# Antibody substitutions at an SMI1-KNR4 surface

The site on this SMI1-KNR4 cell-wall protein from Bacillales posed a mixed chemical problem: acidic side chains and exposed backbone lay beside proline and aromatic rings, so an antibody Fv had to accommodate polar and nonpolar groups close together. All structures and binding changes described here were computed, not measured.

Target sequence: MKDIINLIYGGKPGVDEETLNTTENSLGASFPSQYKELVKLINNCEIGEWIFYPIKDPKNIRKTWDDIVRNNQPSVRFTHIPEDLIQFAENGTGNKLCFKINNNKMEEAIYFWDCETGLTEKIADNLKQFIQQEYELDNEVDLDDE

Starting Fv: VH: QVQLQESGAEVMKPGASVKISCKATGYITPNLYIEWMKQRPGGGLEYIGEILVNTGAAYYNEKFKGKATFTADTSSNTAYMQLSSLTSEDSAVYYCARYVNSELYWGQGTTLTVSS VL: DIELTQSPATLSVTPGDSVSLSCRASQSVSKALHWYQQKSHEPPRLLIKYASTLESGIPSRFSGSGSGTDFTLSINSVETEDFGMYFCGQSTQLPVTFGGGTKLEIK

Predicted complex (target, then binder):
């Protein structure tokens, strides 16, 4: 995770293991290992167009109040996002990035929920791969010169 | 494999209360969201609200606040809806529904008849 | 609350006809408009989500179009199993709301 941290901007101080465990208990599932690595380094980060929901941090409640648990409650959930998805990031269009729950664990794969179609699509095998893909798209490299 | 089993039909007198159950079986996740809908004879669907069974967190359509109360039993994966102060306007079929694996699943419906 | 107005209230057709059902929203719902079929004594069935995305297992003779406030469900070459009630519903904001329905019946 540290080897790609320079692709990440914005955010709040990282959270400790106890804070992360509290959030996992509230969601009823454990986070992917790469996501846990990320949020221990930087919370509420921005990657490409995506803003990651914060982990609620007792040391910074005022700035982490709109957290991942809140954004997965019935009162803020749209009826047609499948219940086995945990949304962890948004981009201001209504689209979501999600983890899929399997046996009380969130899978490493990154899913995109499309608010225009209602469809879910796997877009990366894990968070590091997703971050690399976003870096490549953000740079808009002209590969024809290679 | 995914199923929602609602409690059986009810015939009630005005002023009574009734509790309708919706039990989820098959594929169960920690995020078991149960939605509740009302359908009067010849009428369209009305959304009552929803509950997250794991935490008891709920949303109510304002129209049904004071009429409907949601509860849940996490150990049995069962959501409950209580309807209070029954009138003839509450006579309807009540559905529970669940959206999982990109599919919408419905209970079979619970028919409530309120008559003197 | 967002009101959904469906028209016509009833369509009487012969199997093989092609039909269109209208749903009009009182304010924009973007693409968050869904179509349901309900046969007698059955729960509703989701046909189309997000205006035009066909649900798994739904025949391709069903299609949807629209965005914002005006939406259409089309059925090419109606089959006998298609008769029943059709509802639209919106999920752009809470509370979720539904149209009054269009009855598709045999002529």
């Amino acid at each position: 995770m540290k080897d790609i941290i320079n692709l990440i901007y914005g955010g709040k101080p990282g959270v400790d293991e106890e804070t992360l465990n509290t959030t996992e208990n509230s969601l009823g599932a454990s986070f992917p290992s790469q996501y846990k690595e990320l949020v221990k380094l930087i919370n509420n980060c921005e990657i490409g167009e995506w803003i990651f929901y914060p982990i609620k941090d007792p040391k910074n409640i005022r700035k982490t109040w709109d957290d991942i648990v809140r954004n997965n409650q019935p009162s803020v959930r749209f009826t047609h996002i499948p219940e086995d998805l945990i949304q962890f990031a948004e981009n201001g269009t209504g689209n979501k990035l999600c983890f899929k729950i399997n046996n009380n664990k969130m899978e490493e794969a990154i899913y995109f929920w499309d608010c225009e179609t209602g469809l879910t699509e796997k877009i990366a095998d894990n968070l590091k791969q997703f971050i690399q893909q976003e870096y490549e798209l953000d740079n808009e490299v002209d590969l024809d010169d290679e | 494999q995914v199923q929602l089993q609602e409690s059986g039909a009810e015939v009630m007198k005005p002023g009574a209360s009734v509790k309708i159950s919706c039990k989820a079986t098959g594929y169960i996740t920690p995020n078991l969201y149960i939605e509740w809908m009302k359908q009067r004879p010849g009428g369209g669907l009305e959304y009552i609200g929803e509950i997250l069974v794991n935490t008891g967190a709920a949303y109510y359509n304002e129209k049904f606040k004071g009429k409907a109360t949601f509860t849940a039993d996490t150990s049995s994966n069962t959501a409950y809806m209580q309807l209070s102060s029954l009138t003839s306007e509450d006579s309807a079929v009540y559905y529970c529904a669940r959206y999982v694996n990109s599919e919408l699943y419905w209970g079979q419906g619970t028919t409530l008849t309120v008559s003197s | 609350d967002i009101e959904l107005t469906q028209s016509p209230a009833t369509l009487s057709v012969t199997p093989g006809d092609s039909v269109s059902l209208s749903c009009r929203a009182s304010q924009s719902v973007s693409k968050a408009l869904h179509w349901y079929q309900q046969k007698s004594h059955e729960p509703p069935r989701l046909l189309i989500k997000y205006a035009s995305t066909l649900e798994s297992g739904i025949p391709s003779r069903f299609s949807g179009s629209g965005s914002g406030t005006d939406f259409t469900l089309s059925i090419n070459s109606v089959e006998t199993e298609d008769f029943g009630m059709y509802f639209c519903g919106q999920s752009t904001q809470l509370p979720v709301t539904f149209g009054g329905g269009t009855k598709l019946e045999i002529k």

Numbering is sequential along each chain. Antibody residues are labelled heavy or light; all others belong to the target.

## 1. Heavy E50V and N101G

In the starting design, heavy Glu50 in CDR-H2 lay against Pro74, and heavy Asn101 in CDR-H3 grazed Asp84. Replacing both improved predicted binding, and this design became the running best. Heavy Val50 only brushed Pro74, while the heavy Gly101 backbone hydrogen-bonded to Asp84. Removing a charge beside proline and freeing the loop backbone may each have helped.

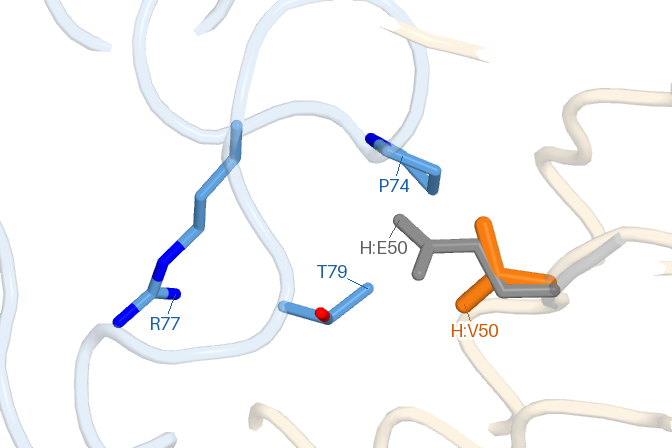
Heavy E50V near Pro74, Arg77 and Thr79, with the old side chain gray, the new one orange and target residues blue. Dashes in these pictures mark polar contacts in a single prediction; the description keeps to bonds found in a majority of the models.

## 2. Heavy N54R

Heavy Asn54 in CDR-H2 had no stable contact with the target. Arginine was predicted to weaken binding sharply, and the running best stood. No reliable pose emerged, so contacts could not explain the loss.

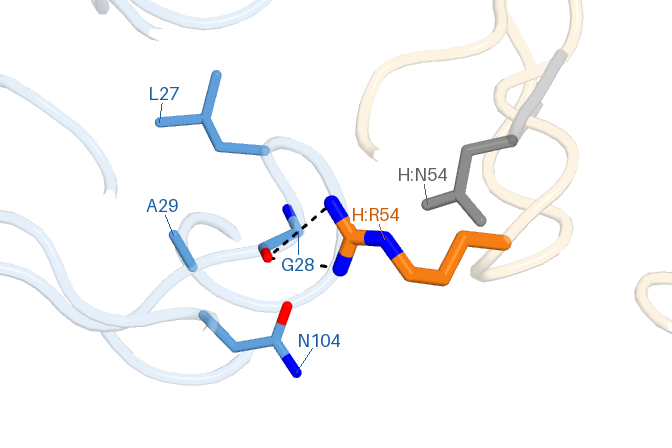
Heavy N54R with Leu27, Gly28, Ala29 and Asn104.

## 3. Heavy T29S and N31R

In CDR-H1, heavy Thr29 hydrogen-bonded to Glu83 and touched Asp84, while heavy Asn31 lay against Glu83 and bonded to its backbone. The design came out far behind in the prediction and was dropped. In a different pose, heavy Ser29 scarcely reached Glu83. Heavy Arg31 bonded to the Leu27 and Glu83 backbones but approached Arg77. Charge repulsion or the lost threonine bond may have contributed.

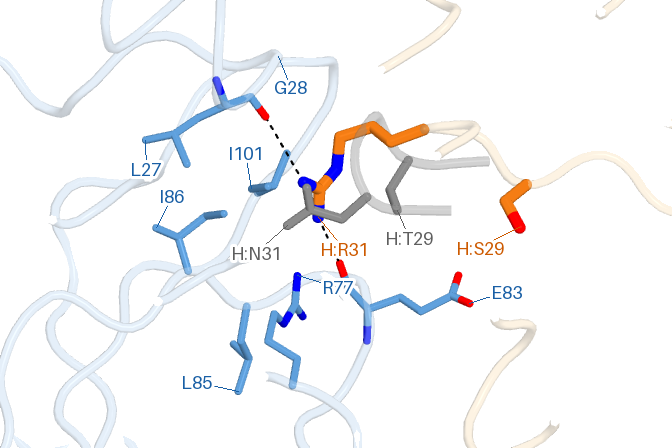
Heavy N31R and T29S with Leu27, Arg77, Glu83 and Ile101.

## 4. Heavy N31R and L52I

The substitution at heavy Asn31, beside Glu83, was paired with one at heavy Leu52, which rested on Pro74 from CDR-H2. Predicted binding was greatly reduced, and neither was kept. The pose again differed: heavy Arg31 bonded to the Leu27 and Gly28 backbones, and heavy Ile52 left Pro74 to graze Leu27. The shared arginine was a plausible cause, though never tested alone.

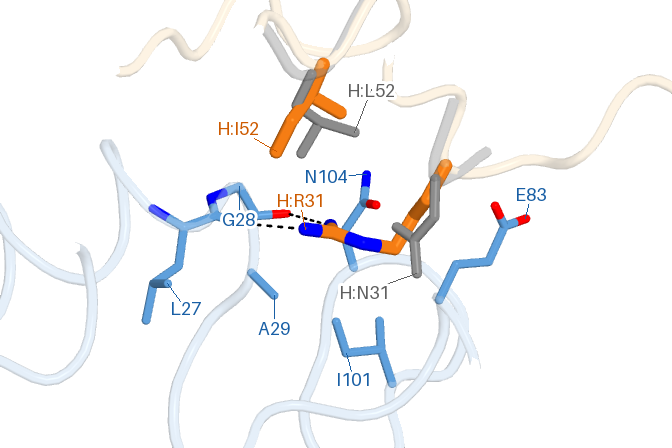
Heavy N31R and L52I near Leu27, Gly28 and Ile101, with the old binder laid onto the new pose.

## 5. Heavy N31Y and light S30R

Heavy Asn31 bonded to the Glu83 backbone, whereas light Ser30 in CDR-L1 only skimmed Glu116. The prediction put this design well behind the running best, which stayed. The pose shifted, placing heavy Tyr31 against Thr22 and light Arg30 in a salt bridge with Glu90. Heavy Thr29 lost its bond to Glu83, and the new ion pair apparently did not compensate for the displacement.

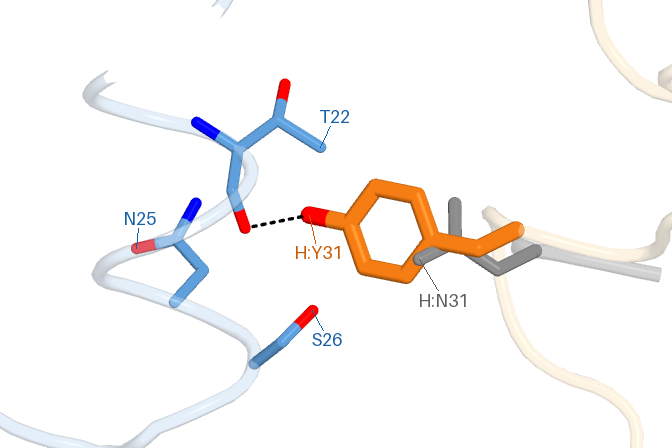
Heavy N31Y with Thr22, Asn25 and Ser26, the old binder laid onto the new pose.

## 6. Heavy Y99V and light S91R

Heavy Tyr99 in CDR-H3 covered His80, Ile81 and Pro82 and bonded backbone to backbone with Glu83. Light Ser91 in CDR-L3 brushed Phe78 and His80. The substitutions were predicted to weaken binding severely and were discarded. The pose could not be established; loss of the broad ring or crowding by arginine were possible reasons.

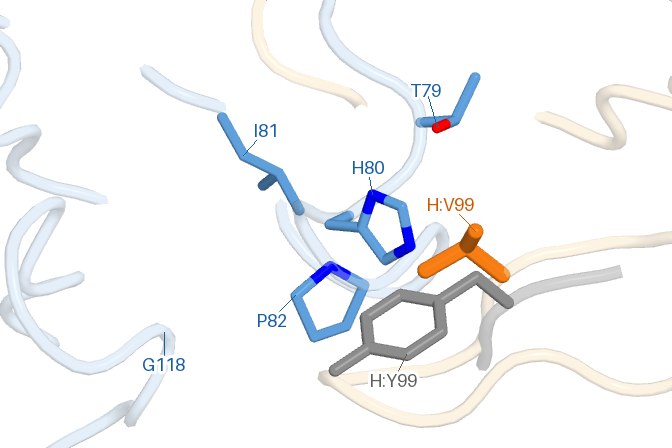
Heavy Y99V near His80, Ile81 and Pro82, with the variant laid onto the earlier design's pose.

## 7. Heavy L32V and Y33L

In CDR-H1, heavy Leu32 just reached Glu83. Heavy Tyr33 lay against Pro74, Arg77 and Glu83 and hydrogen-bonded to Arg77 and the Asn72 backbone. This design came out ahead in the prediction and became the running best. Heavy Val32 still grazed Glu83, while heavy Leu33 retained the Pro74 and Arg77 packing and bonded to Glu83 through its backbone. The smaller side chains may have let the loop settle closer, outweighing tyrosine's lost bonds.

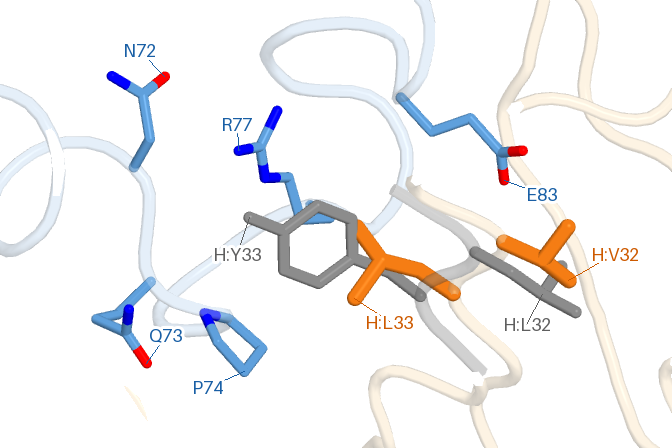
Heavy Y33L and L32V with Asn72, Pro74, Arg77 and Glu83.

## 8. Heavy L104Y and light Q93K

Heavy Leu104 in CDR-H3 rested on Phe78, and light Gln93 in CDR-L3 brushed Val76. Predicted binding was essentially unchanged, so the running best remained. Heavy Tyr104 only grazed His80, and light Lys93 found no lasting partner, suggesting that neither position bore much of the interaction.

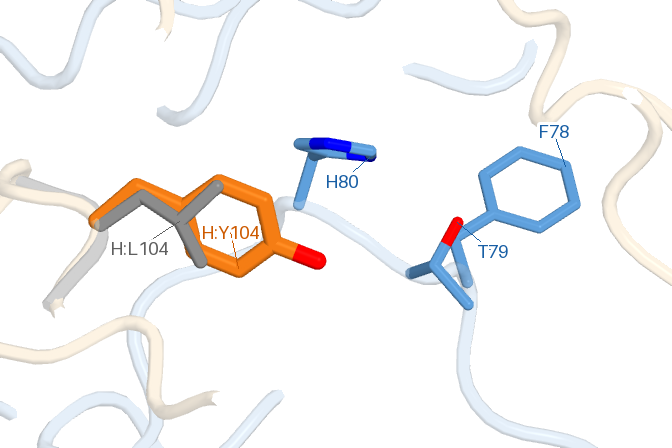
Heavy L104Y with Phe78, Thr79 and His80.

## 9. Light L94V

Light Leu94 in CDR-L3 lay against Ser75 and Val76. Shortening it reduced predicted binding, and leucine was retained. Light Val94 touched Phe78 instead, while heavy Val100 and heavy Gly101 lost their contacts with Asp84. Leucine's reach may have helped seat the whole Fv.

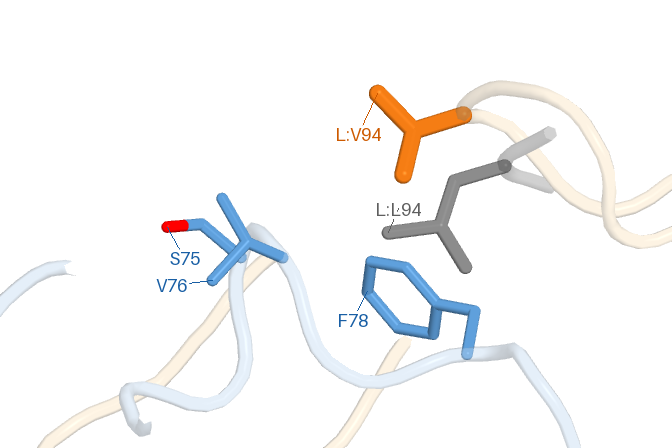
Light L94V with Ser75, Val76 and Phe78.

## 10. Heavy N54R

Heavy Asn54, still without a steady partner, was again replaced by arginine, now alongside heavy Val32 and heavy Leu33. Predicted binding improved, giving a new running best. Heavy Arg54 lay over Gly28 and hydrogen-bonded to the backbones of Asn25, Ser26 and Leu27, and heavy Asn31 gained a bond to the Leu27 backbone. These residues end a helix, where exposed carbonyls suit a positively charged donor. The contrast with design 2 suggested that the altered CDR-H1 allowed this fit.

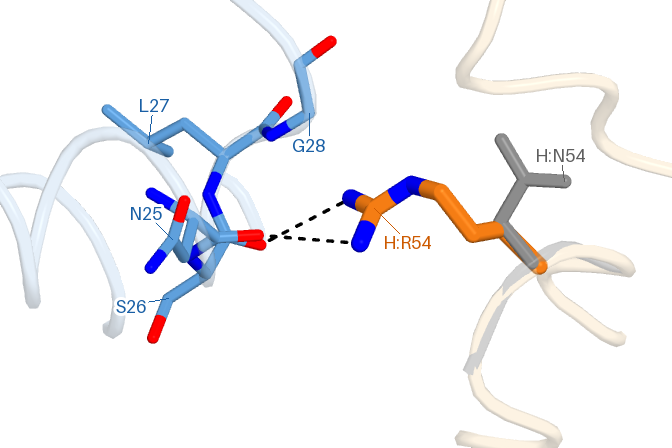
Heavy N54R with Asn25, Ser26, Leu27 and Gly28.

## 11. Heavy T29V and S102V

Heavy Thr29 bonded to Glu83 and touched Asp84; heavy Ser102 in CDR-H3 skimmed Pro82 and Thr120. Two valines were predicted to weaken binding greatly and were not carried forward. Heavy Val29 touched Glu83 but had no hydroxyl to bond with it, and heavy Val102 made no stable contact. The backbone bond from heavy Tyr99 to Glu83 also disappeared. A loosened hold on Glu83 was the likely cost, though neither substitution was isolated.

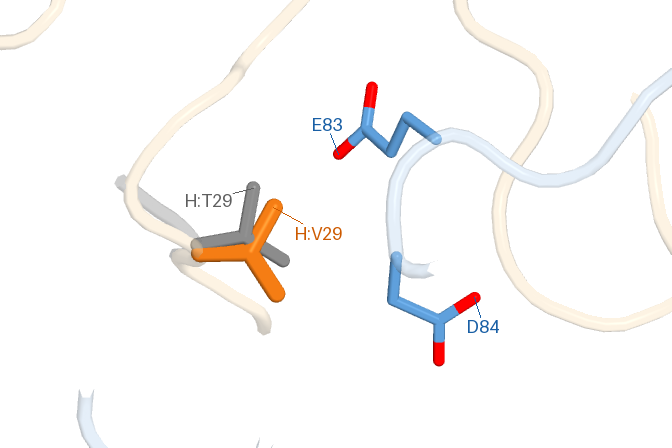
Heavy T29V with Glu83 and Asp84.

## 12. Heavy N31K and light Y50L

Heavy Asn31 bonded to the Leu27 backbone. Light Tyr50 in CDR-L2 hydrogen-bonded to His80 and covered Trp113 and Cys115 through Gly118. Predicted binding fell steeply, leaving the running best in place. Heavy Lys31 bonded to the Leu85 backbone instead, and heavy Arg54 lost its Leu27 bond. Light Leu50 kept only Glu116 through Gly118. Both the disturbed helix-end network and the missing phenol could have mattered.

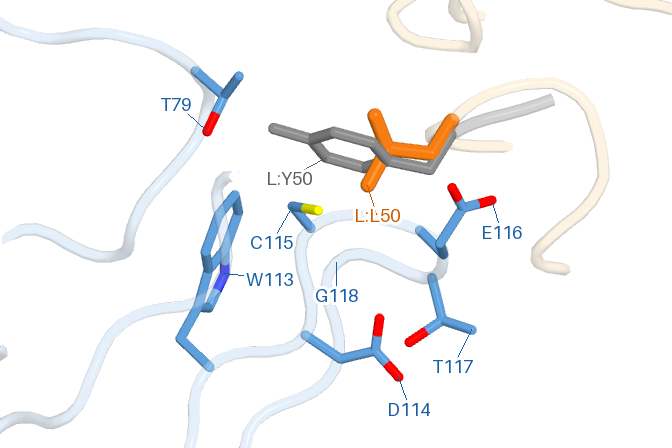
Light Y50L with Trp113, Cys115, Glu116, Thr117 and Gly118.

## 13. Heavy S102D

Heavy Ser102 made only glancing contact with Pro82 and Thr120. Aspartate left predicted binding about level and was not adopted. Heavy Asp102 hydrogen-bonded to the side chain and backbone of Thr120, but light Tyr50 lost its His80 bond and Glu116 contact. Gains and losses may have cancelled.

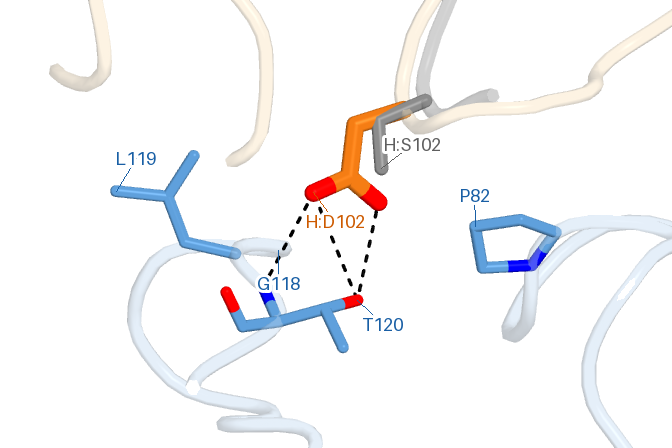
Heavy S102D with Pro82, Gly118, Leu119 and Thr120.

## 14. Heavy R54T

Heavy Arg54 capped the backbone from Asn25 to Leu27. Threonine came out behind in the prediction, so arginine stayed. Heavy Thr54 made no steady contact, and heavy Asn31 lost its Leu27 bond. Like asparagine, threonine was probably too short to reach the helix end.

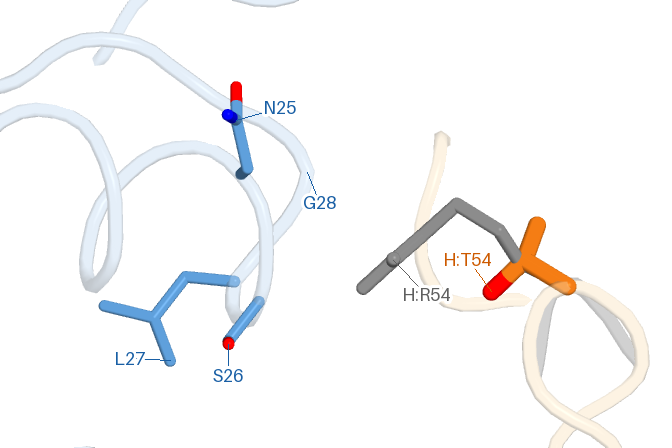
Heavy R54T with Asn25, Ser26, Leu27 and Gly28.

## 15. Heavy L33Y and R54N

Heavy Leu33 touched Pro74 and Arg77 and bonded to Glu83, while heavy Arg54 held the helix end. Restoring both starting residues greatly reduced predicted binding, and the design was set aside. The pose shifted, with heavy Tyr33 against Ile61 and Trp65 and heavy Asn54 unpartnered. The loss exceeded that in design 14, suggesting that leucine also mattered.

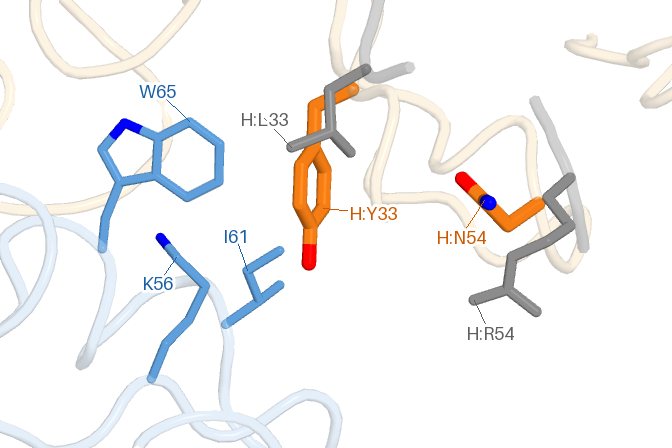
Heavy L33Y and R54N with Lys56, Ile61 and Trp65, the old binder laid onto the new pose.

## What the predictions favored

Design 10 was the best overall, carrying heavy L32V, Y33L, E50V, N54R and N101G with the starting light chain. Its interface was modelled with confidence, and its predicted binding was far stronger than at the start.

Final Fv: VH: QVQLQESGAEVMKPGASVKISCKATGYITPNVLIEWMKQRPGGGLEYIGVILVRTGAAYYNEKFKGKATFTADTSSNTAYMQLSSLTSEDSAVYYCARYVGSELYWGQGTTLTVSS VL: DIELTQSPATLSVTPGDSVSLSCRASQSVSKALHWYQQKSHEPPRLLIKYASTLESGIPSRFSGSGSGTDFTLSINSVETEDFGMYFCGQSTQLPVTFGGGTKLEIK

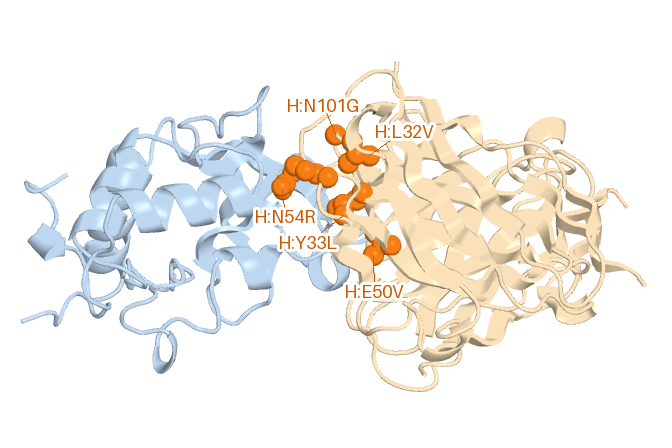
The final complex, with the target pale blue, the binder pale orange and side chains differing from the start as orange spheres.

The predictions favored a firm hold on Glu83 and Asp84: a hydroxyl at heavy Thr29, a salt bridge from heavy Arg98, and backbone bonds from heavy Leu33, Tyr99 and Gly101. They favored aliphatic side chains at heavy 33 and 50 against Pro74, and leucine's length at light 94 by Ser75 and Phe78. Tyrosines at heavy 99 and light 50 covered the surfaces around Pro82 and Trp113. The helix end at Asn25 to Leu27 suited a long cationic donor at heavy 54, but only once heavy Val32 and Leu33 were present.

The predictions argued against shortening light 94 or heavy 54. They also disfavored designs that enlarged heavy Asn31, replaced heavy Thr29 or removed either tyrosine, although each of those changes was tested only with a second substitution.